A tyrosine in a loop of the target, the molybdopterin synthase sulfur carrier subunit from Nitrosomonadales, lay against the first and third helices of a 91-residue minibinder. Every structure and outcome described here reflects a model prediction rather than an experiment.

Target: MKIEIVYFGKPRENLNISQETVDVPDESLTLTGLLAWLSLRGELWAQEMNEDRVRCAVNQEFAGLARPLNENDEIAITAHYHGCSEFWINDSRLRPIEPRFRENPCS

Starting binder: SLEEEIEKKEKKLPKLLEEFIAKAEKFIKLVKQGKFDEKLGEEVTSLFEKIENLINDLFAVVPKGTTRYTVLQIHLADAKEMFEKFKEAAQ

Structure prediction before any mutation:
């Protein structure tokens, strides 16, 4: 299955790539599968393609990670700018170790 | 050119968004500890206004129906969601 990926924000800068065309294996049938497949490229890709750190669009529409992928889809991957307040509440009650806000506040 | 102006503005967003999120979370955490840092709250509000103004400027020049336009909508939605949590804590 051939798709196009366009990178924005932190993924674009940290991976030093703006766009690519890829042949995705059949087991990468959803956005979740695509992120897992891209993560196999290396440690930096695994850090950036984390499901909590990204937002995706398919064919110019915001897409949830369960979205199925089709031939010739255009996938946008950008940073997810969200708070750790839900994570902080749970973490402070169960785990006293604080997240790293500056580097990666929620992962 | 117009493309250069768009790129210049887009490059400012990640840093502003990261700073806004970090400061908003810090403010909320302090409030949960019984501490109300008014100066930090003013900084959070100022950063949100800068982000909203910058994204609105980009909406005026980035064509609708483009991937770039959708990405701007995603970032604005993220910022608005955090700002609502900040406002709830600030009341």
């Amino acid at each position: 299955m051939k798709i196009e990926i366009v990178y924005f924000g932190k993924p674009r800068e940290n991976l030093n790539i703006s766009q690519e065309t890829v042949d995705v294996p059949d087991e990468s049938l959803t956005l979740t599968g695509l992120l897992a497949w891209l993560s196999l490229r290396g440690e930096l890709w695994a850090q950036e393609m984390n499901e909590d750190r990204v937002r995706c669009a398919v064919n110019q529409e915001f897409a949830g990670l369960a979205r199925p992928l089709n031939e010739n889809d255009e996938i946008a991957i950008t940073a997810h700018y969200h708070g750790c307040s839900e994570f902080w509440i749970n973490d402070s009650r169960l785990r006293p170790i604080e997240p790293r806000f500056r580097e990666n506040p929620c992962s | 050119s117009l493309e250069e102006e768009i790129e210049k503005k887009e490059k400012k967003l990640p840093k502003l968004l990261e700073e806004f999120i970090a400061k908003a979370e810090k403010f909320i955490k302090l409030v949960k500890q019984g501490k109300f840092d008014e100066k930090l709250g003013e900084e959070v509000t100022s950063l949100f206004e800068k982000i909203e103004n910058l994204i609105n400027d980009l909406f005026a020049v980035v064509p609708k129906g483009t991937t770039r336009y959708t990405v701007l909508q995603i970032h604005l939605a993220d910022a608005k969601e955090m700002f609502e949590k900040f406002k709830e804590a600030a009341q």

That tyrosine, target Y81, touched binder L17, I21, H75 and D78. Each trial made replacements in the parent, the best binder up to that point, and was compared with it.

Trial 1 made M82R in helix 3, where methionine had rested on target G83. The predicted result was a neutral change, and the parent was kept. Arginine only grazed target H82 and G83, suggesting that the methionine contact was replaceable.

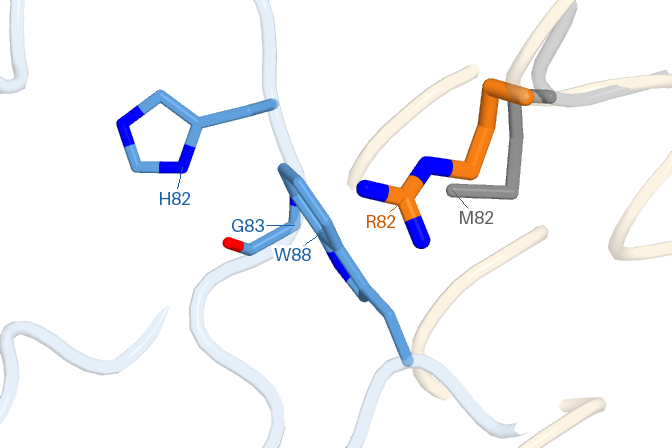
M82R near target H82, G83 and W88, with the old side chain gray, the new one orange and target residues blue. Each close-up shows one of several predicted models, with close polar atoms joined by dashes; some don't hold up in repeat predictions, and the text doesn't count them.

Trial 2 made P14A+E25R+T70S. In helix 1, P14 had grazed target G9, E13 and Y81, and E25 had hydrogen-bonded to the target backbone at C84 and S85. In helix 3, T70 had touched target Q60 and E61. With these replacements, the modelled association seemed to deteriorate. R25 lost the backbone bonds and S70 lost contact with target E61, either of which could have contributed.

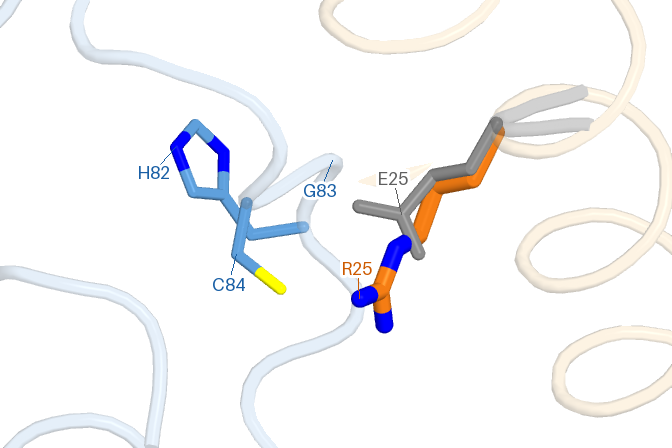
E25R near target H82, G83 and C84, with the old binder laid onto the new pose.

Trial 3 made E18D+K32L+D78N. Binder E18 and D78 had formed salt bridges with target K10 and R55, respectively, while K32 had no steady partner. Predicted binding was impaired. The pose shifted, with D18 keeping its bridge and L32 reaching target F87 and L94. Neutral N78 lost the bridge to target R55, a plausible cause that was not tested alone.

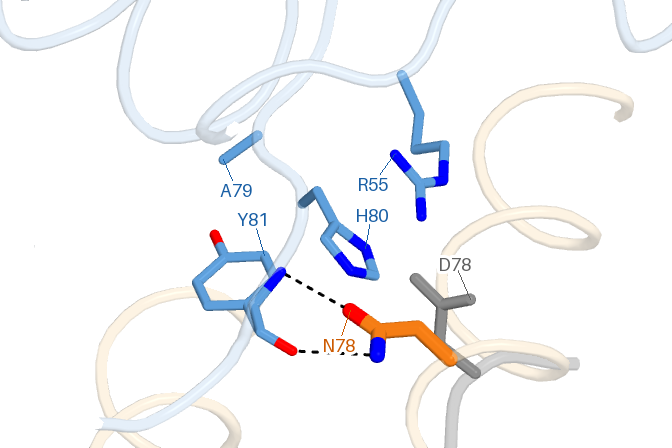
D78N near target R55 and Y81.

Trial 4 made D78Y+K85M in helix 3, replacing the partner of target R55 and a lysine without lasting contacts. Following these replacements, predicted binding was greatly reduced. The binder could not be placed reliably; the lost charge and added bulk at position 78 may have contributed.

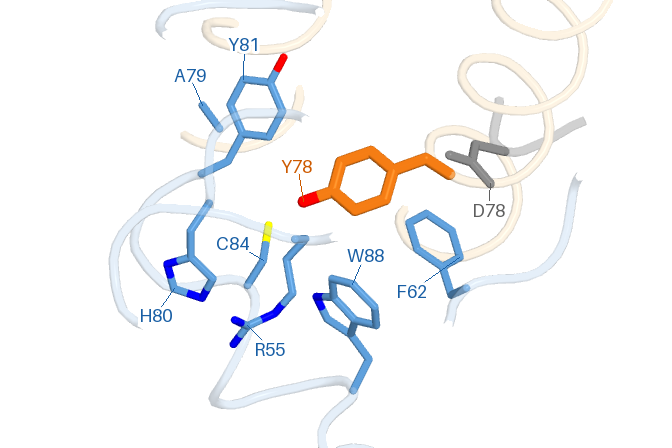
D78Y near target R55, F62 and Y81.

Trial 5 made M82L at the contact with target G83. The prediction was a large setback. Leucine held no steady contact, the pose shifted, and binder E25 and D78 lost their bonds to the target backbone at C84 and Y81. A shorter, branched side chain may have fitted less well than flexible methionine or arginine.

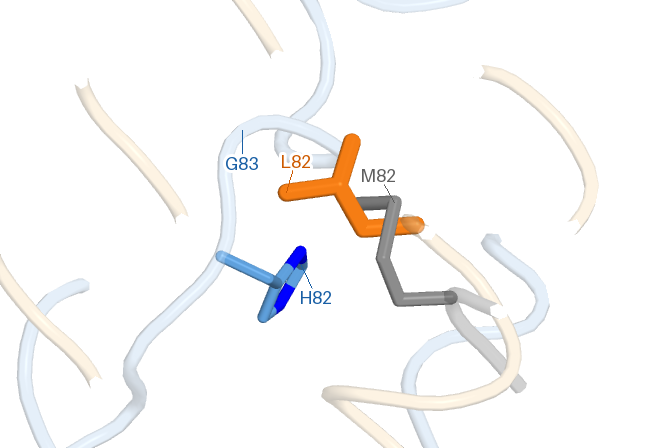
M82L near target H82 and G83.

Trial 6 made I21K in helix 1, where isoleucine had lain against target Y81 and H82. With I21K, the modelled association seemed to deteriorate sharply. No dependable pose emerged, probably because a charge was poorly tolerated against the tyrosine ring.

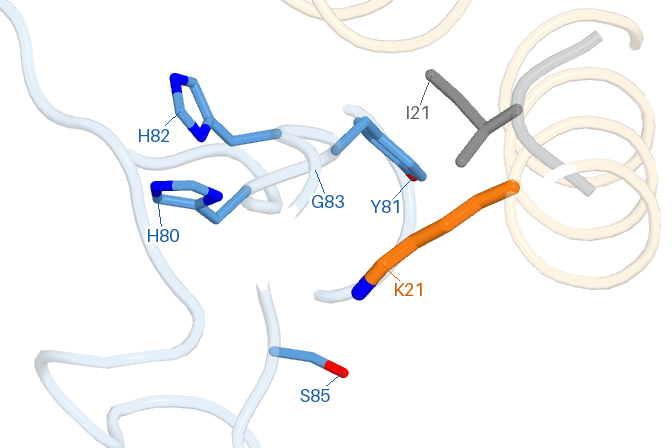
I21K near target Y81 and H82.

Trial 7 made E25K+H75Y. Binder E25 had contacted the target loop from G83 to S85, and H75 had hydrogen-bonded to target T78. Computed binding was impaired. Y75 kept that bond and added one to the backbone of target G9, while K25 bonded to the backbone of target G83. The pose shifted, so the new bonds may have come at the expense of overall fit.

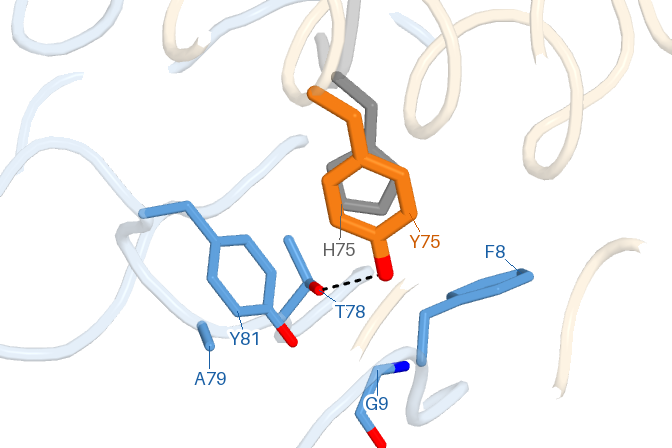
H75Y near target G9, T78 and Y81.

Trial 8 made K85Y at a helix 3 position with no regular target partner. Following K85Y, predicted binding was essentially unaltered, and the parent was kept. Tyrosine merely brushed target E98, consistent with a peripheral position.

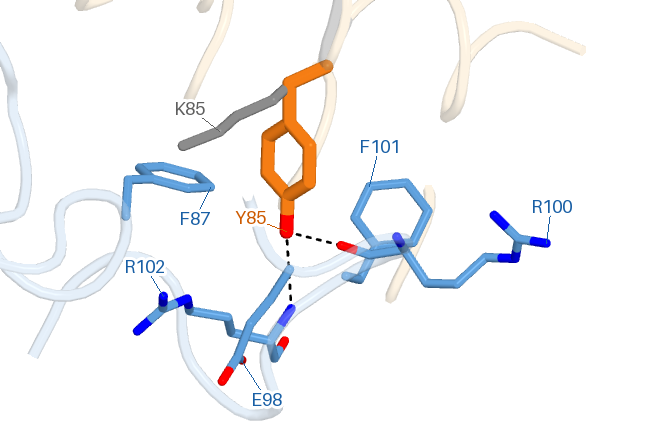
K85Y near target F87 and E98, with the old binder laid onto the new pose.

Trial 9 made T67F+I74N in helix 3. T67 had touched target F8 and hydrogen-bonded to target E74, while binder I74 had rested on target R55 and F62. The prediction was a large setback, with no reliable pose. Phenylalanine lacks the bonding hydroxyl and asparagine offers little nonpolar surface, so either could have been responsible.

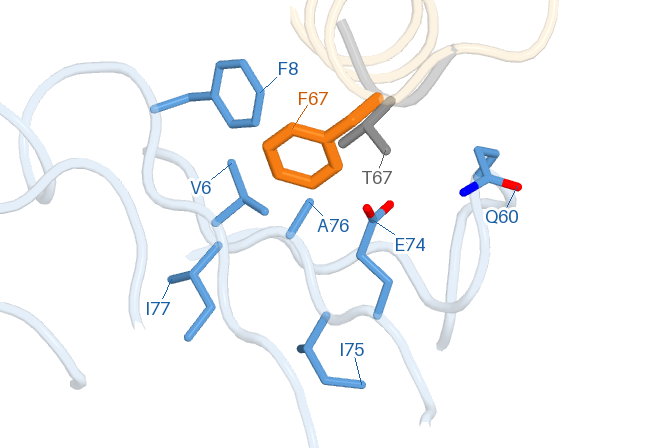
T67F near target F8 and E74, with the variant laid onto the earlier pose.

Trial 10 made E18H+K32E in helix 1, replacing the partner of target K10 and a lysine without steady contacts. The modelled association seemed to deteriorate. H18 only grazed target Y81, E32 found no partner, and binder D78 lost its hold on target Y81. The missing salt bridge to target K10 may have contributed.

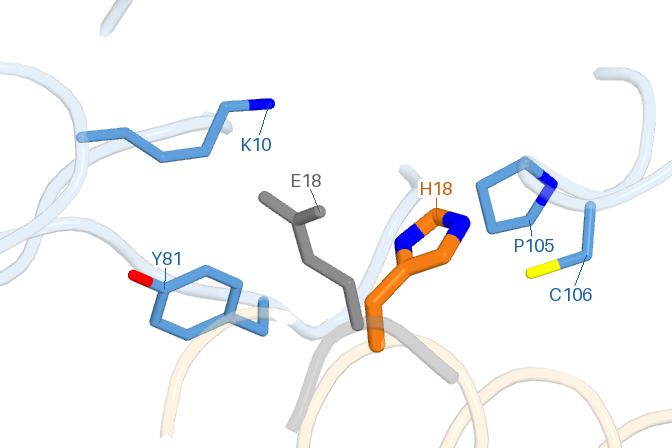
E18H near target K10 and Y81.

Trial 11 made E18R+I21E+R68F, at positions that had touched target K10, Y81 and F8, respectively. Predicted binding under these replacements was impaired. R18 and E21 both lay against target Y81, and F68 stayed on target F8. Losing the bridge to target K10 and placing a charge at binder position 21 were both plausible costs.

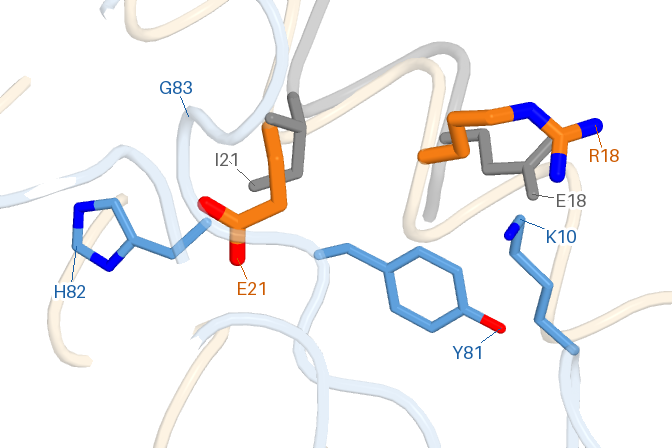
I21E and E18R near target K10, Y81 and H82.

Trial 12 made H75Y+D78R+K85R. Binder H75 had bonded to target T78 and D78 to target R55, while K85 had no steady contact. Following these replacements, predicted binding was greatly reduced. No pose could be trusted, although repulsion between binder R78 and target R55 was a reasonable suspect.

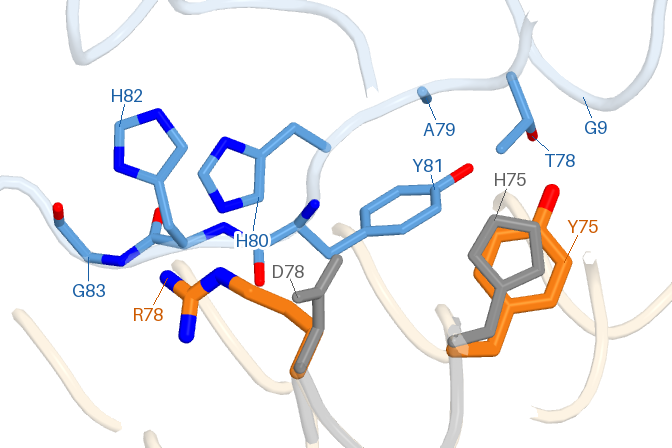
D78R and H75Y near target T78 and Y81, with the variant laid onto the earlier pose.

Trial 13 made E25N, where glutamate had bonded to the target backbone at C84 and S85. The prediction was an improvement, and this variant became the parent. Asparagine still touched target G83 and C84 and kept the bond to C84, but not to S85. A shorter, neutral amide may have suited this loop, though the contacts alone did not explain the gain.

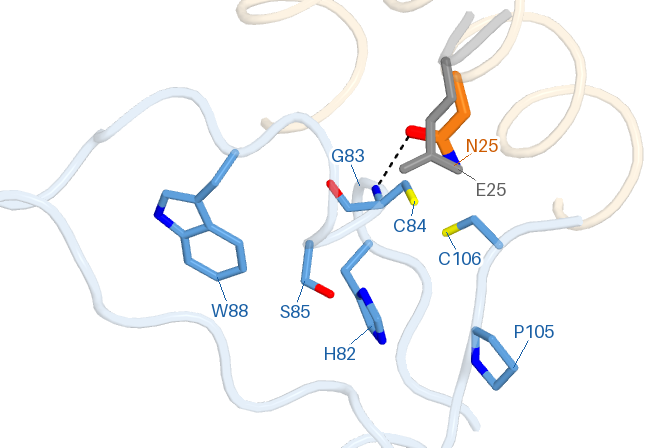
E25N near target G83, C84 and S85.

Trial 14 made E18A+I74L+E81L. Binder E18 had paired with target K10, I74 had rested on target R55 and F62, and E81 had brushed target R55. The modelled association seemed to deteriorate sharply, leaving no reliable pose. Removing acids near basic target residues, or altering the branching at position 74, could have accounted for this.

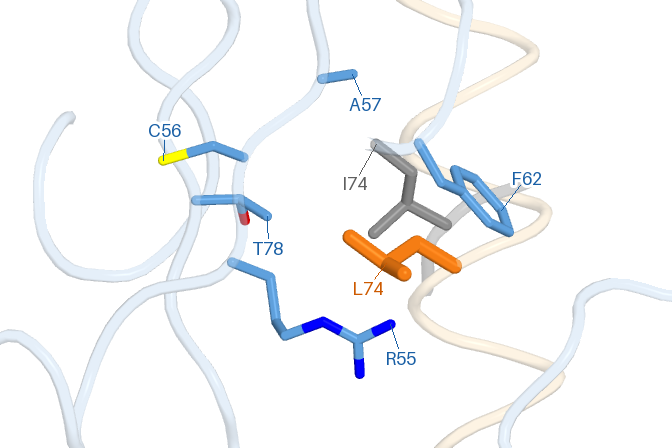
I74L near target R55 and F62.

Trial 15 made I21Y+N25S, where isoleucine had touched target Y81 and asparagine target G83 and C84. Computed binding was impaired. In a shifted pose, Y21 lay against target Y81 and H82, but S25 had no lasting contact. Serine may have been too short, or the bulkier tyrosine may have displaced the helix.

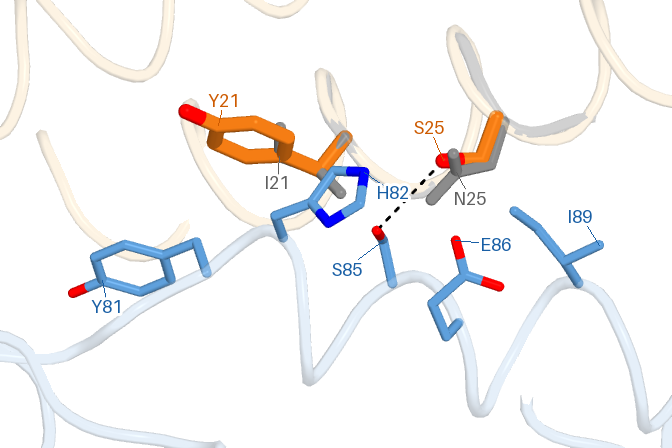
N25S and I21Y near target Y81, H82 and S85, with the old binder laid onto the new pose.

Trial 16 made P14T+M82R. Proline had grazed target G9, K10, E13 and Y81, and methionine had rested on target G83. Following these replacements, predicted binding was greatly enhanced, and both were carried forward. T14 settled against target G9, while R82 touched target H82 and bonded to the backbone of target S107. Binder N25 moved its backbone bonding to target H82 and G83, and E18 lost its salt bridge. Removing proline may have regularized helix 1. However, T14 was never tested alone, and M82R had been neutral in a different parent, so the credit could not be assigned.

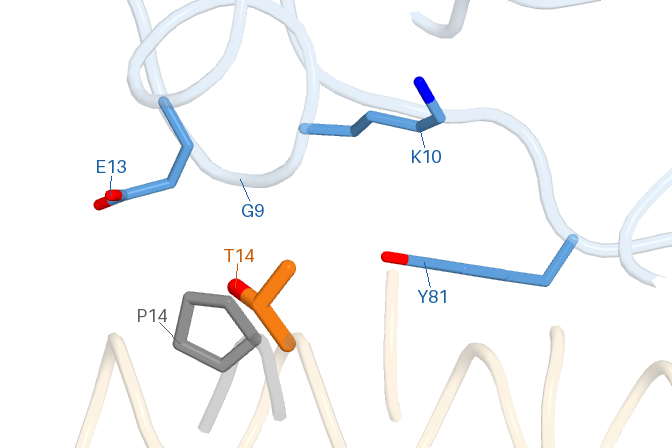
P14T near target G9, K10, E13 and Y81.

Trial 17 made K15R+T67S+Q91N. Binder T67 had contacted target F8 and E74, whereas K15 in helix 1 and the terminal Q91 had no steady partners. The prediction was an improvement, and all were kept. R15 formed a salt bridge with target E13, despite lying near the like charge of target K10. S67 preserved the threonine contacts, and N91 remained free. Binder E18 regained its bridge, E19 reached target I89, and T14 loosened from target G9. The added charge pairing may have helped, though no replacement was isolated.

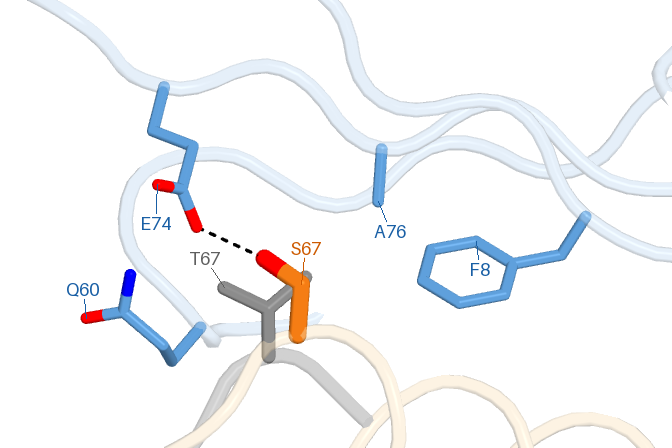
T67S near target F8 and E74.

The best design carried P14T+K15R+E25N+T67S+M82R+Q91N. Its interface was modelled with confidence, and its predicted binding was far better than that of the start.

Final binder: SLEEEIEKKEKKLTRLLEEFIAKANKFIKLVKQGKFDEKLGEEVTSLFEKIENLINDLFAVVPKGTSRYTVLQIHLADAKERFEKFKEAAN

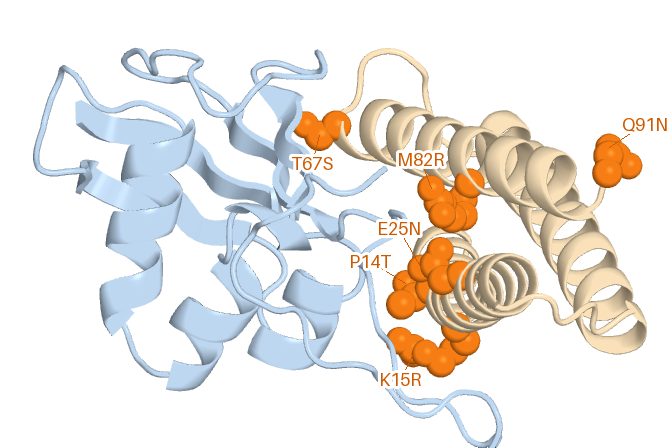
The final complex, with the target pale blue, the binder pale orange and side chains that differ from the start as orange spheres.

The predictions favored a binder that surrounded target Y81 with nonpolar L17 and I21, together with H75, which bonded to target T78, and acidic D78, which paired with target R55. Along helix 3, the favored design had nonpolar V71 and I74 against target F8 and F62, a small hydroxyl side chain at 67 for target E74, and a long, flexible residue at 82. Along helix 1, the predictions favored asparagine at 25 for the target loop backbone and, with less certainty, threonine at 14, arginine at 15 and glutamate at 18. They most clearly disfavored lysine at binder position 21 and leucine at 82. Every variant that replaced binder I74, H75 or D78 also fared worse, although each carried other replacements too.